The starting design is a nanobody directed at a UPF0033 domain-containing protein from the Terrabacteria group.

Target sequence: MSLFDRFIKPLVDRPDLPHLAASAPTAVATAEPRRYRLDTLGQVCPFPLVEAKQAIAQIDSGDELVIDFDCTQATDSIPNWAASAGHEVTEFNATGDASWTITVKKA

Starting nanobody: QLQLVESGGGLVQAGGSMRLSCAASRNIDNLYMGWHRQAPGKQRELVAKIYEEYTGYADSVKGRFTISRDNTKNTVYLQMNSLKVEDTAVYYCAAFDFDDYRDYWGQGTQVTVSS

Predicted structure:
């Protein structure tokens, strides 16, 4: 379940409070882009896309969001959104009969 | 800025019903909104969510709770039926605004279900 409260390990746990400027991991001590995982398995369309839009707002340019989903409509809607928002899809694989993972690199 | 104010909480007997309201200080058309709850000693958990006409629910409340909205009143509702003692918690309204990319939270309303 992931409205406002779940991201990829090893994200700092996001409290559900409007806190955030202070807890920004000061963008940038690291030389490498970070990867974040968003688990939307079990969520009906369109929530994997809605959750992806929310999550990408919380990461930095150049970071990657790895999204797990099993809503078939999202196989079209997430790549289309990423392209229209200027992001890059760097991986897109089936992970089961009706489940997928997609990685979106934030512009 | 967006302010969210919850109302409608209180005491209710198990098996009863209650409706929570979340009044927003502005138009909610472009908001991703939901209800969370936090029971004593537990982590806050999502209860229900709404985006446009689409809704989603935690498994523990499916079939008993219904989220809805009235855009003319800038208000989101949570109808809670067949209440259980386990539903006792502080309930929070939350919103994410796709225009400013910020999360907003209300201060919460207590719901207490007695056996």
């Amino acid at each position: 379940m992931s409205l406002f409260d779940r991201f990829i390990k090893p994200l700092v746990d996001r409290p559900d409070l409007p806190h955030l400027a202070a807890s920004a991991p000061t963008a940038v001590a690291t030389a490498e882009p970070r990867r974040y995982r968003l688990d939307t398995l079990g969520q009906v369309c369109p929530f994997p896309l809605v959750e992806a839009k929310q999550a990408i707002a919380q990461i930095d340019s150049g970071d990657e969001l790895v999204i797990d989903f099993d809503c078939t409509q999202a196989t079209d809607s997430i790549p289309n959104w990423a392209a229209s928002a200027g992001h890059e899809v760097t991986e897109f694989n089936a992970t089961g009969d009706a489940s997928w993972t997609i990685t979106v690199k934030k512009a | 800025q967006l302010q969210l104010v919850e109302s409608g909480g209180g005491l209710v007997q198990a098996g009863g019903s209650m409706r929570l309201s979340c009044a927003a200080s502005r138009n909610i058309d472009n908001l991703y909104m939901g209800w969370h709850r936090q029971a004593p000693g537990k982590q806050r958990e999502l209860v229900a969510k709404i985006y446009e006409e689409y809704t989603g629910y935690a498994d523990s409340v499916k079939g008993r709770f219904t989220i809805s909205r009235d855009n003319t009143k800038n208000t989101v509702y949570l109808q809670m039926n067949s209440l259980k003692v386990e539903d006792t918690a502080v309930y929070y309204c939350a919103a994410f605004d796709f225009d400013d990319y910020r999360d907003y939270w209300g201060q919460g309303t207590q719901v207490t279900v007695s056996s």

All structures and outcomes here come from computation, with nothing measured in the laboratory. Residues are numbered sequentially along each chain, not by an antibody scheme.

The nanobody sits against a target helix running through F47, V50, E51, K53, Q54 and A57, and against the loop just before it. Binder Y32 in CDR1 lies on the helix, CDR2 covers the end near the loop, and CDR3 covers the other end. The target's N-terminal L3 and F4 also tuck against the binder, partly on framework residues H36 and W105. Each variant is made from the best design so far, the incumbent, and compared with it.

Binder K49 hydrogen-bonds to target Q43, rests on F47 and forms a salt bridge with E51. What does K49R do?

Result: The variant ranks worse. Arginine keeps all these interactions, but binder D103 loses its hydrogen bond to target Q54. The bulkier charged group may disturb the fit further along the helix.

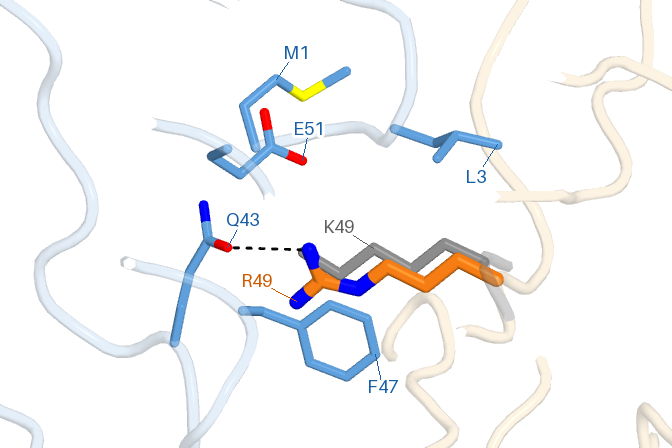
K49R near target Q43, F47 and E51, with the old side chain gray, the new one orange and target residues blue. Throughout, dashed lines are the polar contacts of just the one model drawn; the text counts only contacts that most of the models share.

Binder Y32 touches target L3, F47, V50, E51 and Q54, and hydrogen-bonds to E51. How does Y32L fare?

Result: It comes out far behind in the prediction, with no reliable placement on the target. Leucine lacks both the broad ring and the hydroxyl, which probably anchor the binder on the helix.

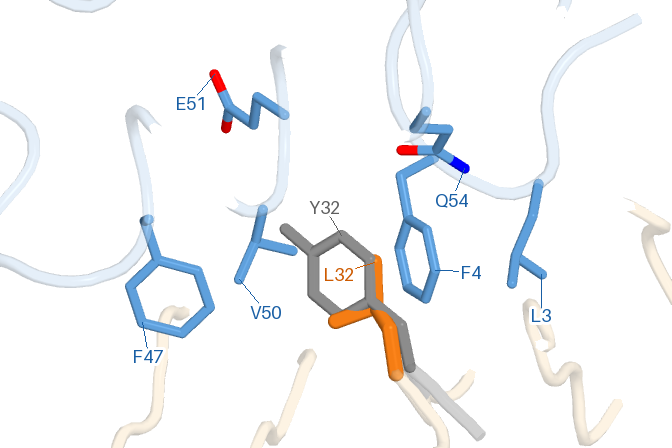
Y32L among target F47, V50, E51 and Q54.

Binder Y51 lies against target V50, while M33 and G56 only graze target L3 and F47, respectively. What follows from M33L, Y51R and G56S?

Result: The modelled interface deteriorates sharply, and no dependable pose emerges. A charge beside hydrophobic V50 is a plausible cause, but the three swaps cannot be separated.

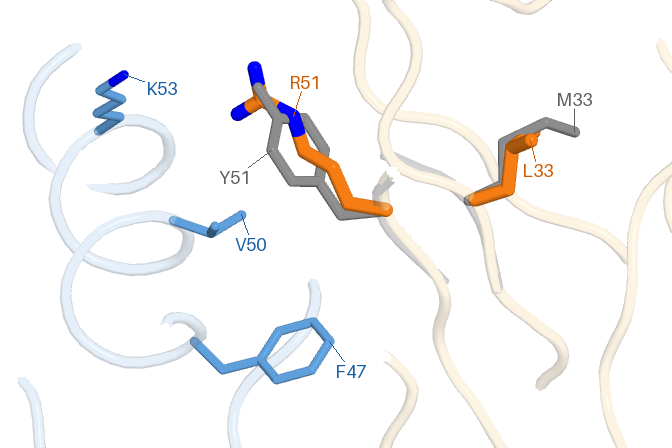
Y51R and M33L laid onto the earlier pose, with target F47, V50 and K53.

Binder Y54 contacts target P46 and F47, F96 contacts F4 and Q54, and D103 touches F4 and hydrogen-bonds to Q54. What about Y54T, F96I and D103Y together?

Result: This combination ranks far worse and cannot be placed with confidence. Removing two contacting rings while enlarging a hydrogen-bonding residue may reshape too much of the surface.

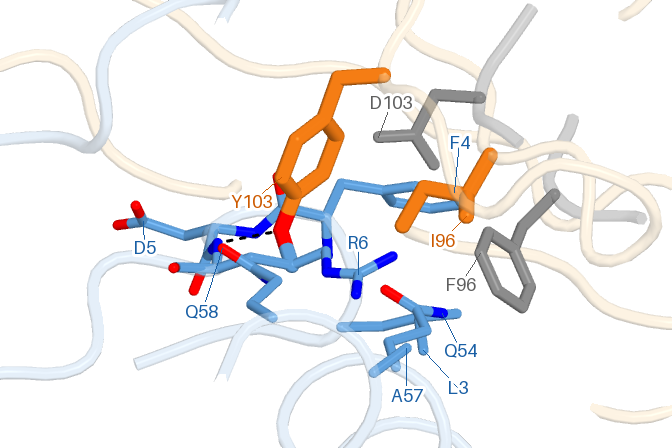
D103Y and F96I near target F4, Q54, A57 and Q58.

In CDR3, binder F98 leans on target V50 and K53. What happens with F98Y?

Result: The prediction puts it far behind, and its pose is uncertain. The only addition is a hydroxyl, which suggests that the site tolerates extra length or polarity poorly.

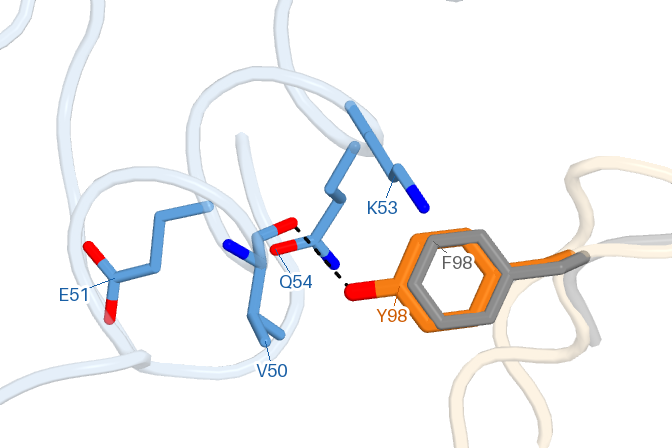
F98Y beside target V50, E51, K53 and Q54.

How does F98N do at that same contact with target V50 and K53?

Result: It too ranks far worse, without a trustworthy pose. A small polar amide is probably a poor partner for valine and the hydrocarbon stem of lysine.

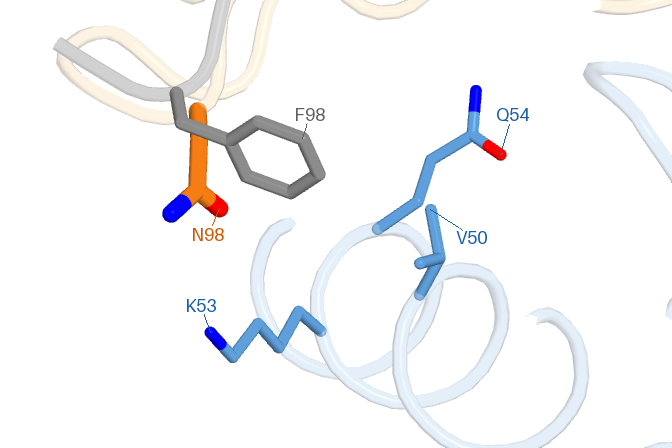
F98N laid onto the earlier pose, with target V50, K53 and Q54.

Binder Y32 lies across the target helix, while M33 brushes target L3 and A95 brushes F4. What do Y32M, M33Y and A95F bring?

Result: The modelled interface deteriorates greatly, leaving the binder's position unresolved. Losing Y32 may be enough, as Y32L suggests, though the new rings could also crowd the nanobody's interior.

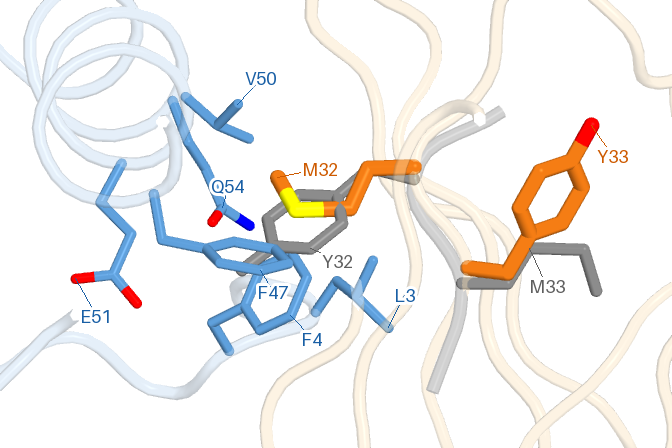
Y32M and M33Y with target L3, F47, V50, E51 and Q54.

At the base of CDR3, binder A94 sits against target F4. What is the effect of A94L?

Result: The variant ranks better and becomes the incumbent. Leucine gives up the F4 contact and only skims target Q54, while binder F96 gains contact with K53. The benefit may be indirect, through the way CDR3 settles.

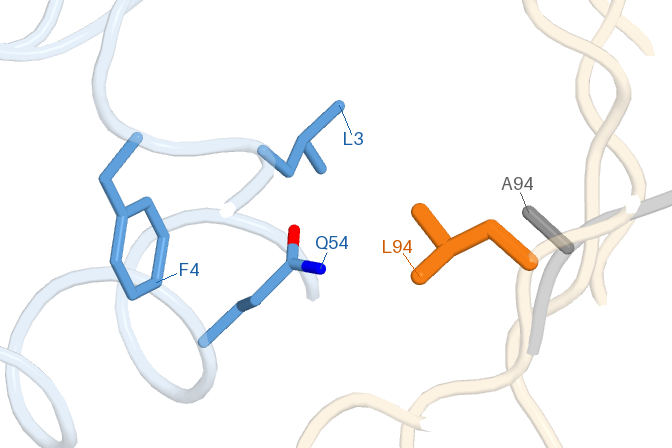
A94L near target L3, F4 and Q54.

Binder E53 has no stable target contact, Y54 touches target P46 and F47, and Y101 now touches K53 and A57. How do E53Q, Y54M and Y101L fare?

Result: They come out ahead in the prediction, and all three are carried forward. The pose shifts, with binder M54 reaching target V44 as well as P46 and F47. Binder Q53 still has no steady partner, and L101 merely grazes A57. Flexible methionine may suit the hydrophobic loop, but its share is not isolated.

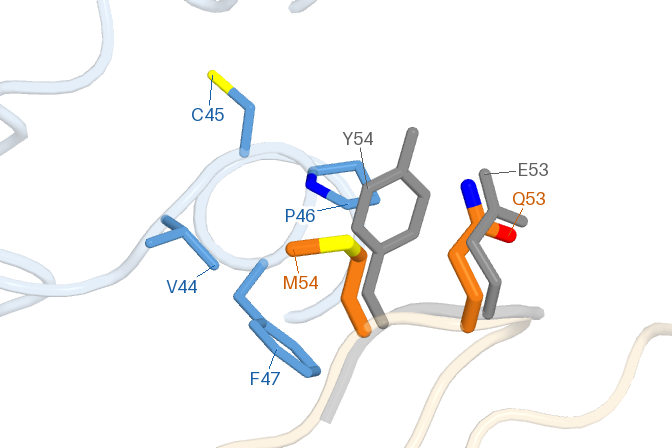
Y54M and E53Q by target V44, C45, P46 and F47.

Binder D103 hydrogen-bonds to target Q54. What comes of D103N?

Result: The modelled interface improves, so the swap stays. In a shifted pose, asparagine keeps the hydrogen bond and also nestles against Q54. A neutral amide is probably easier to bury there than a charged carboxylate.

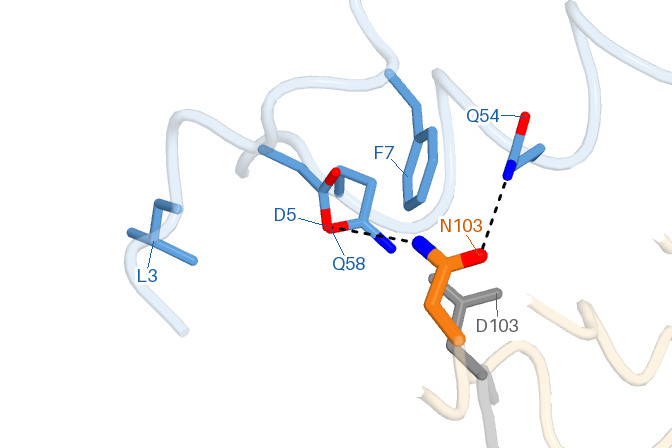
D103N with target L3, D5, F7, Q54 and Q58.

Binder I28 makes no lasting target contact, and F98 rests on target V50 and K53. What happens with I28L and F98L?

Result: The pair ranks better and gives the new incumbent. Binder L28 has no steady contact either, while L98 keeps only V50. The pose moves, and binder F96 loses a contact with target A57. A compact hydrophobic residue at 98 may fit more easily, though this variant alone cannot assign credit.

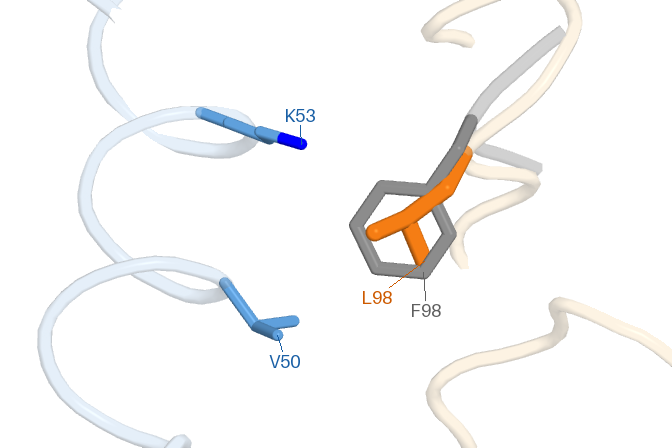
F98L beside target V50 and K53, with the old binder laid onto the new pose.

Binder L98 touches target V50. What does the reverse swap, L98F, do with L28 in place?

Result: It falls far behind in the prediction. The pose shifts, phenylalanine regains target K53, binder F96 regains A57, and N103 adds a hydrogen bond to Q58. These added contacts do not explain the drop, but the single swap shows that leucine at 98 matters, perhaps by letting the binder seat better.

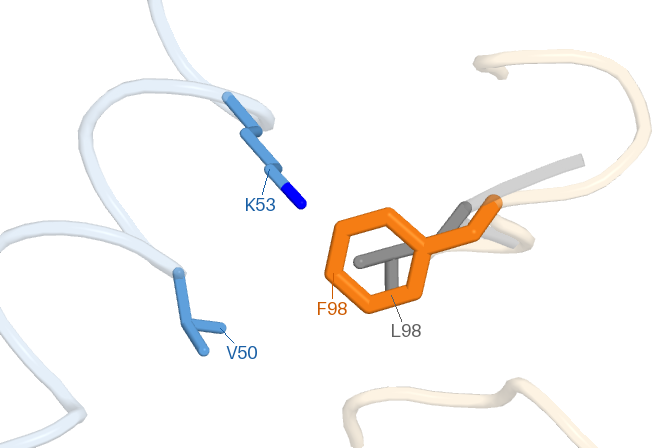
L98F beside target V50 and K53, with the old binder laid onto the new pose.

Binder M54 now lies on target V44 and F47, and T55 lightly touches F47. How do M54A and T55V compare?

Result: The ranking is essentially unchanged, and the incumbent stays. In an altered pose, alanine keeps F47 while valine brushes V44 and F47. Either methionine's length is dispensable or valine makes up for its loss.

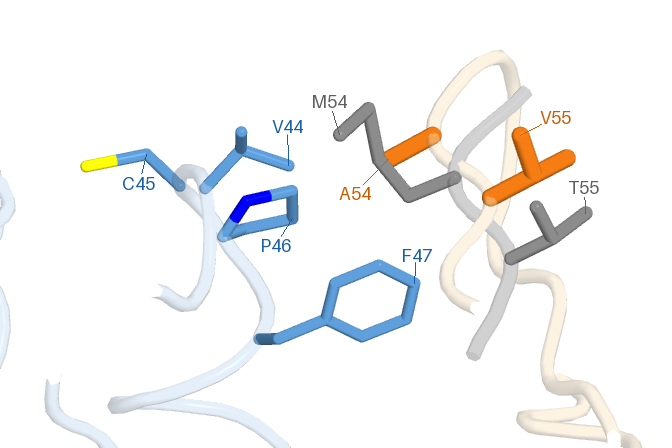
M54A and T55V by target V44, C45, P46 and F47.

Binder Y32 hydrogen-bonds to target E51, Y51 now contacts P46, F47 and V50, and L94 skims Q54. What follows from Y32F, Y51F and L94I?

Result: The modelled interface deteriorates. Binder F32 keeps its helix packing but loses the hydrogen bond, F51 loses target F47, and I94 has no stable contact. As the pose shifts, binder L98 leaves V50 and F96 reaches A57. The missing bond to E51 is a likely contributor, though it is not tested alone.

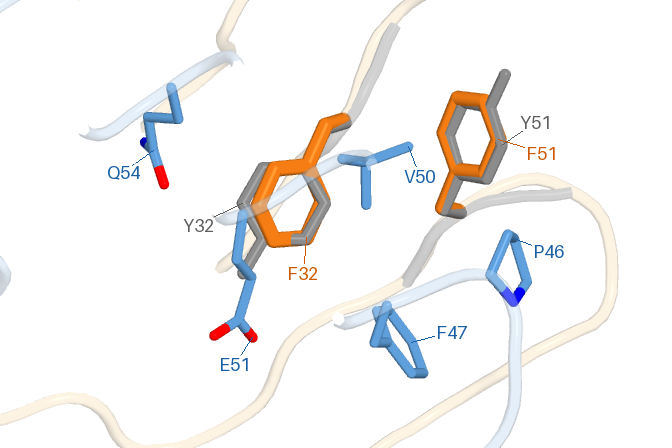
Y32F and Y51F with target P46, F47, V50 and E51, the old binder laid onto the new pose.

Binder K49 engages target Q43, F47 and E51, while F96 presses on K53 and Q54. What about K49W with F96Q?

Result: The variant ranks far worse, and no convincing pose is found. Tryptophan cannot form the salt bridge and glutamine lacks the aromatic surface, so either or both could be responsible.

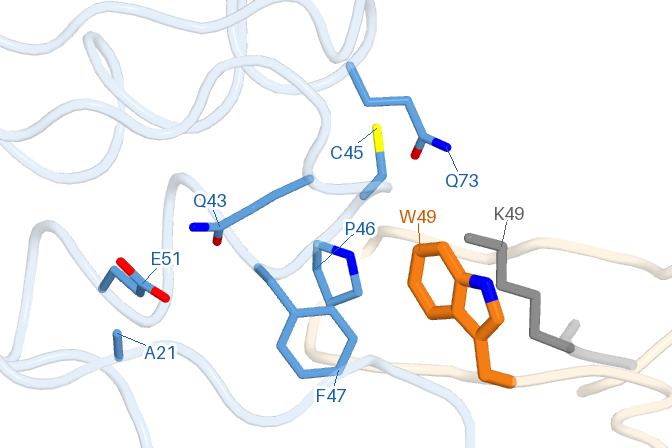
K49W near target Q43, P46, F47 and E51.

Binder L94 makes only glancing contact with target Q54. What does L94S do?

Result: It comes out about level in the prediction and is not adopted. Serine has no steady target contact, the pose shifts, and binder F96 picks up target A57. Leucine's bulk seems unnecessary by this stage, consistent with an indirect benefit from A94L.

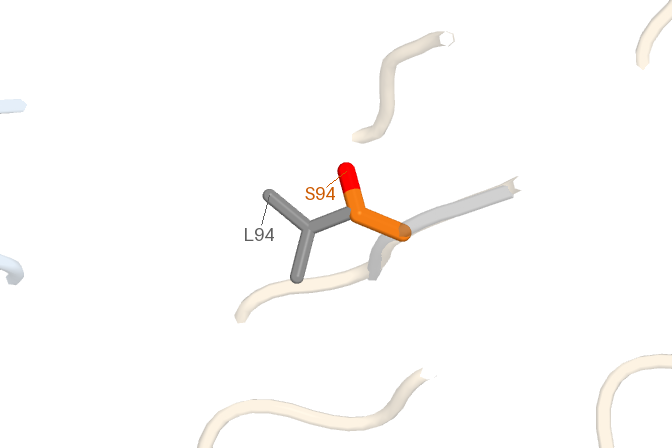
L94S, with the old binder laid onto the new pose and no target residue near enough to draw.

The best design overall carries I28L, E53Q, Y54M, A94L, F98L, Y101L and D103N. It ranks far better than the start, and its interface is predicted with confidence.

Final nanobody: QLQLVESGGGLVQAGGSMRLSCAASRNLDNLYMGWHRQAPGKQRELVAKIYEQMTGYADSVKGRFTISRDNTKNTVYLQMNSLKVEDTAVYYCLAFDLDDLRNYWGQGTQVTVSS

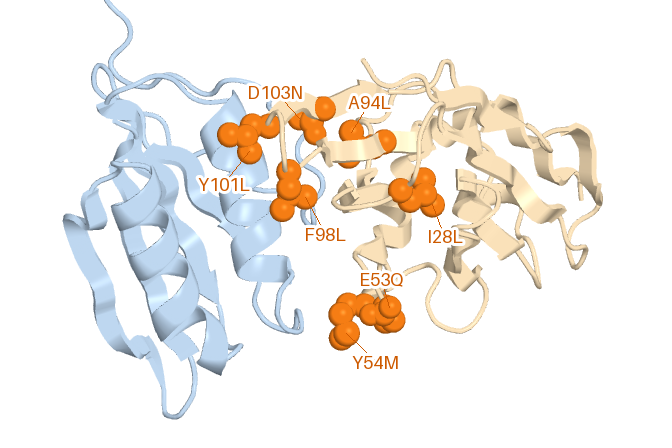
The final complex, with the target pale blue, the binder pale orange and side chains that differ from the start as orange spheres.

What does this target want from a binder?

The predictions favor hydrophobic cover over target V44, P46, F47 and V50, with polar partners for Q43, E51 and Q54. On the binder, that means tyrosine at 32 to lie on the helix and hydrogen-bond to E51, and lysine at 49 to reach both Q43 and E51. Leucine at 98 suits target V50, and neutral asparagine at 103 suits Q54. Binder Y51 covers target P46, F47 and V50, while F96 covers K53 and Q54, although neither ring is tested alone. Binder M54 meets V44 and F47, but this position appears more forgiving, as does 94.

The predictions argue against losing the tyrosine at 32, enlarging the lysine at 49, or putting a polar or aromatic residue at 98. They also warn against chasing contacts, since a variant can touch more of this target and still rank far worse.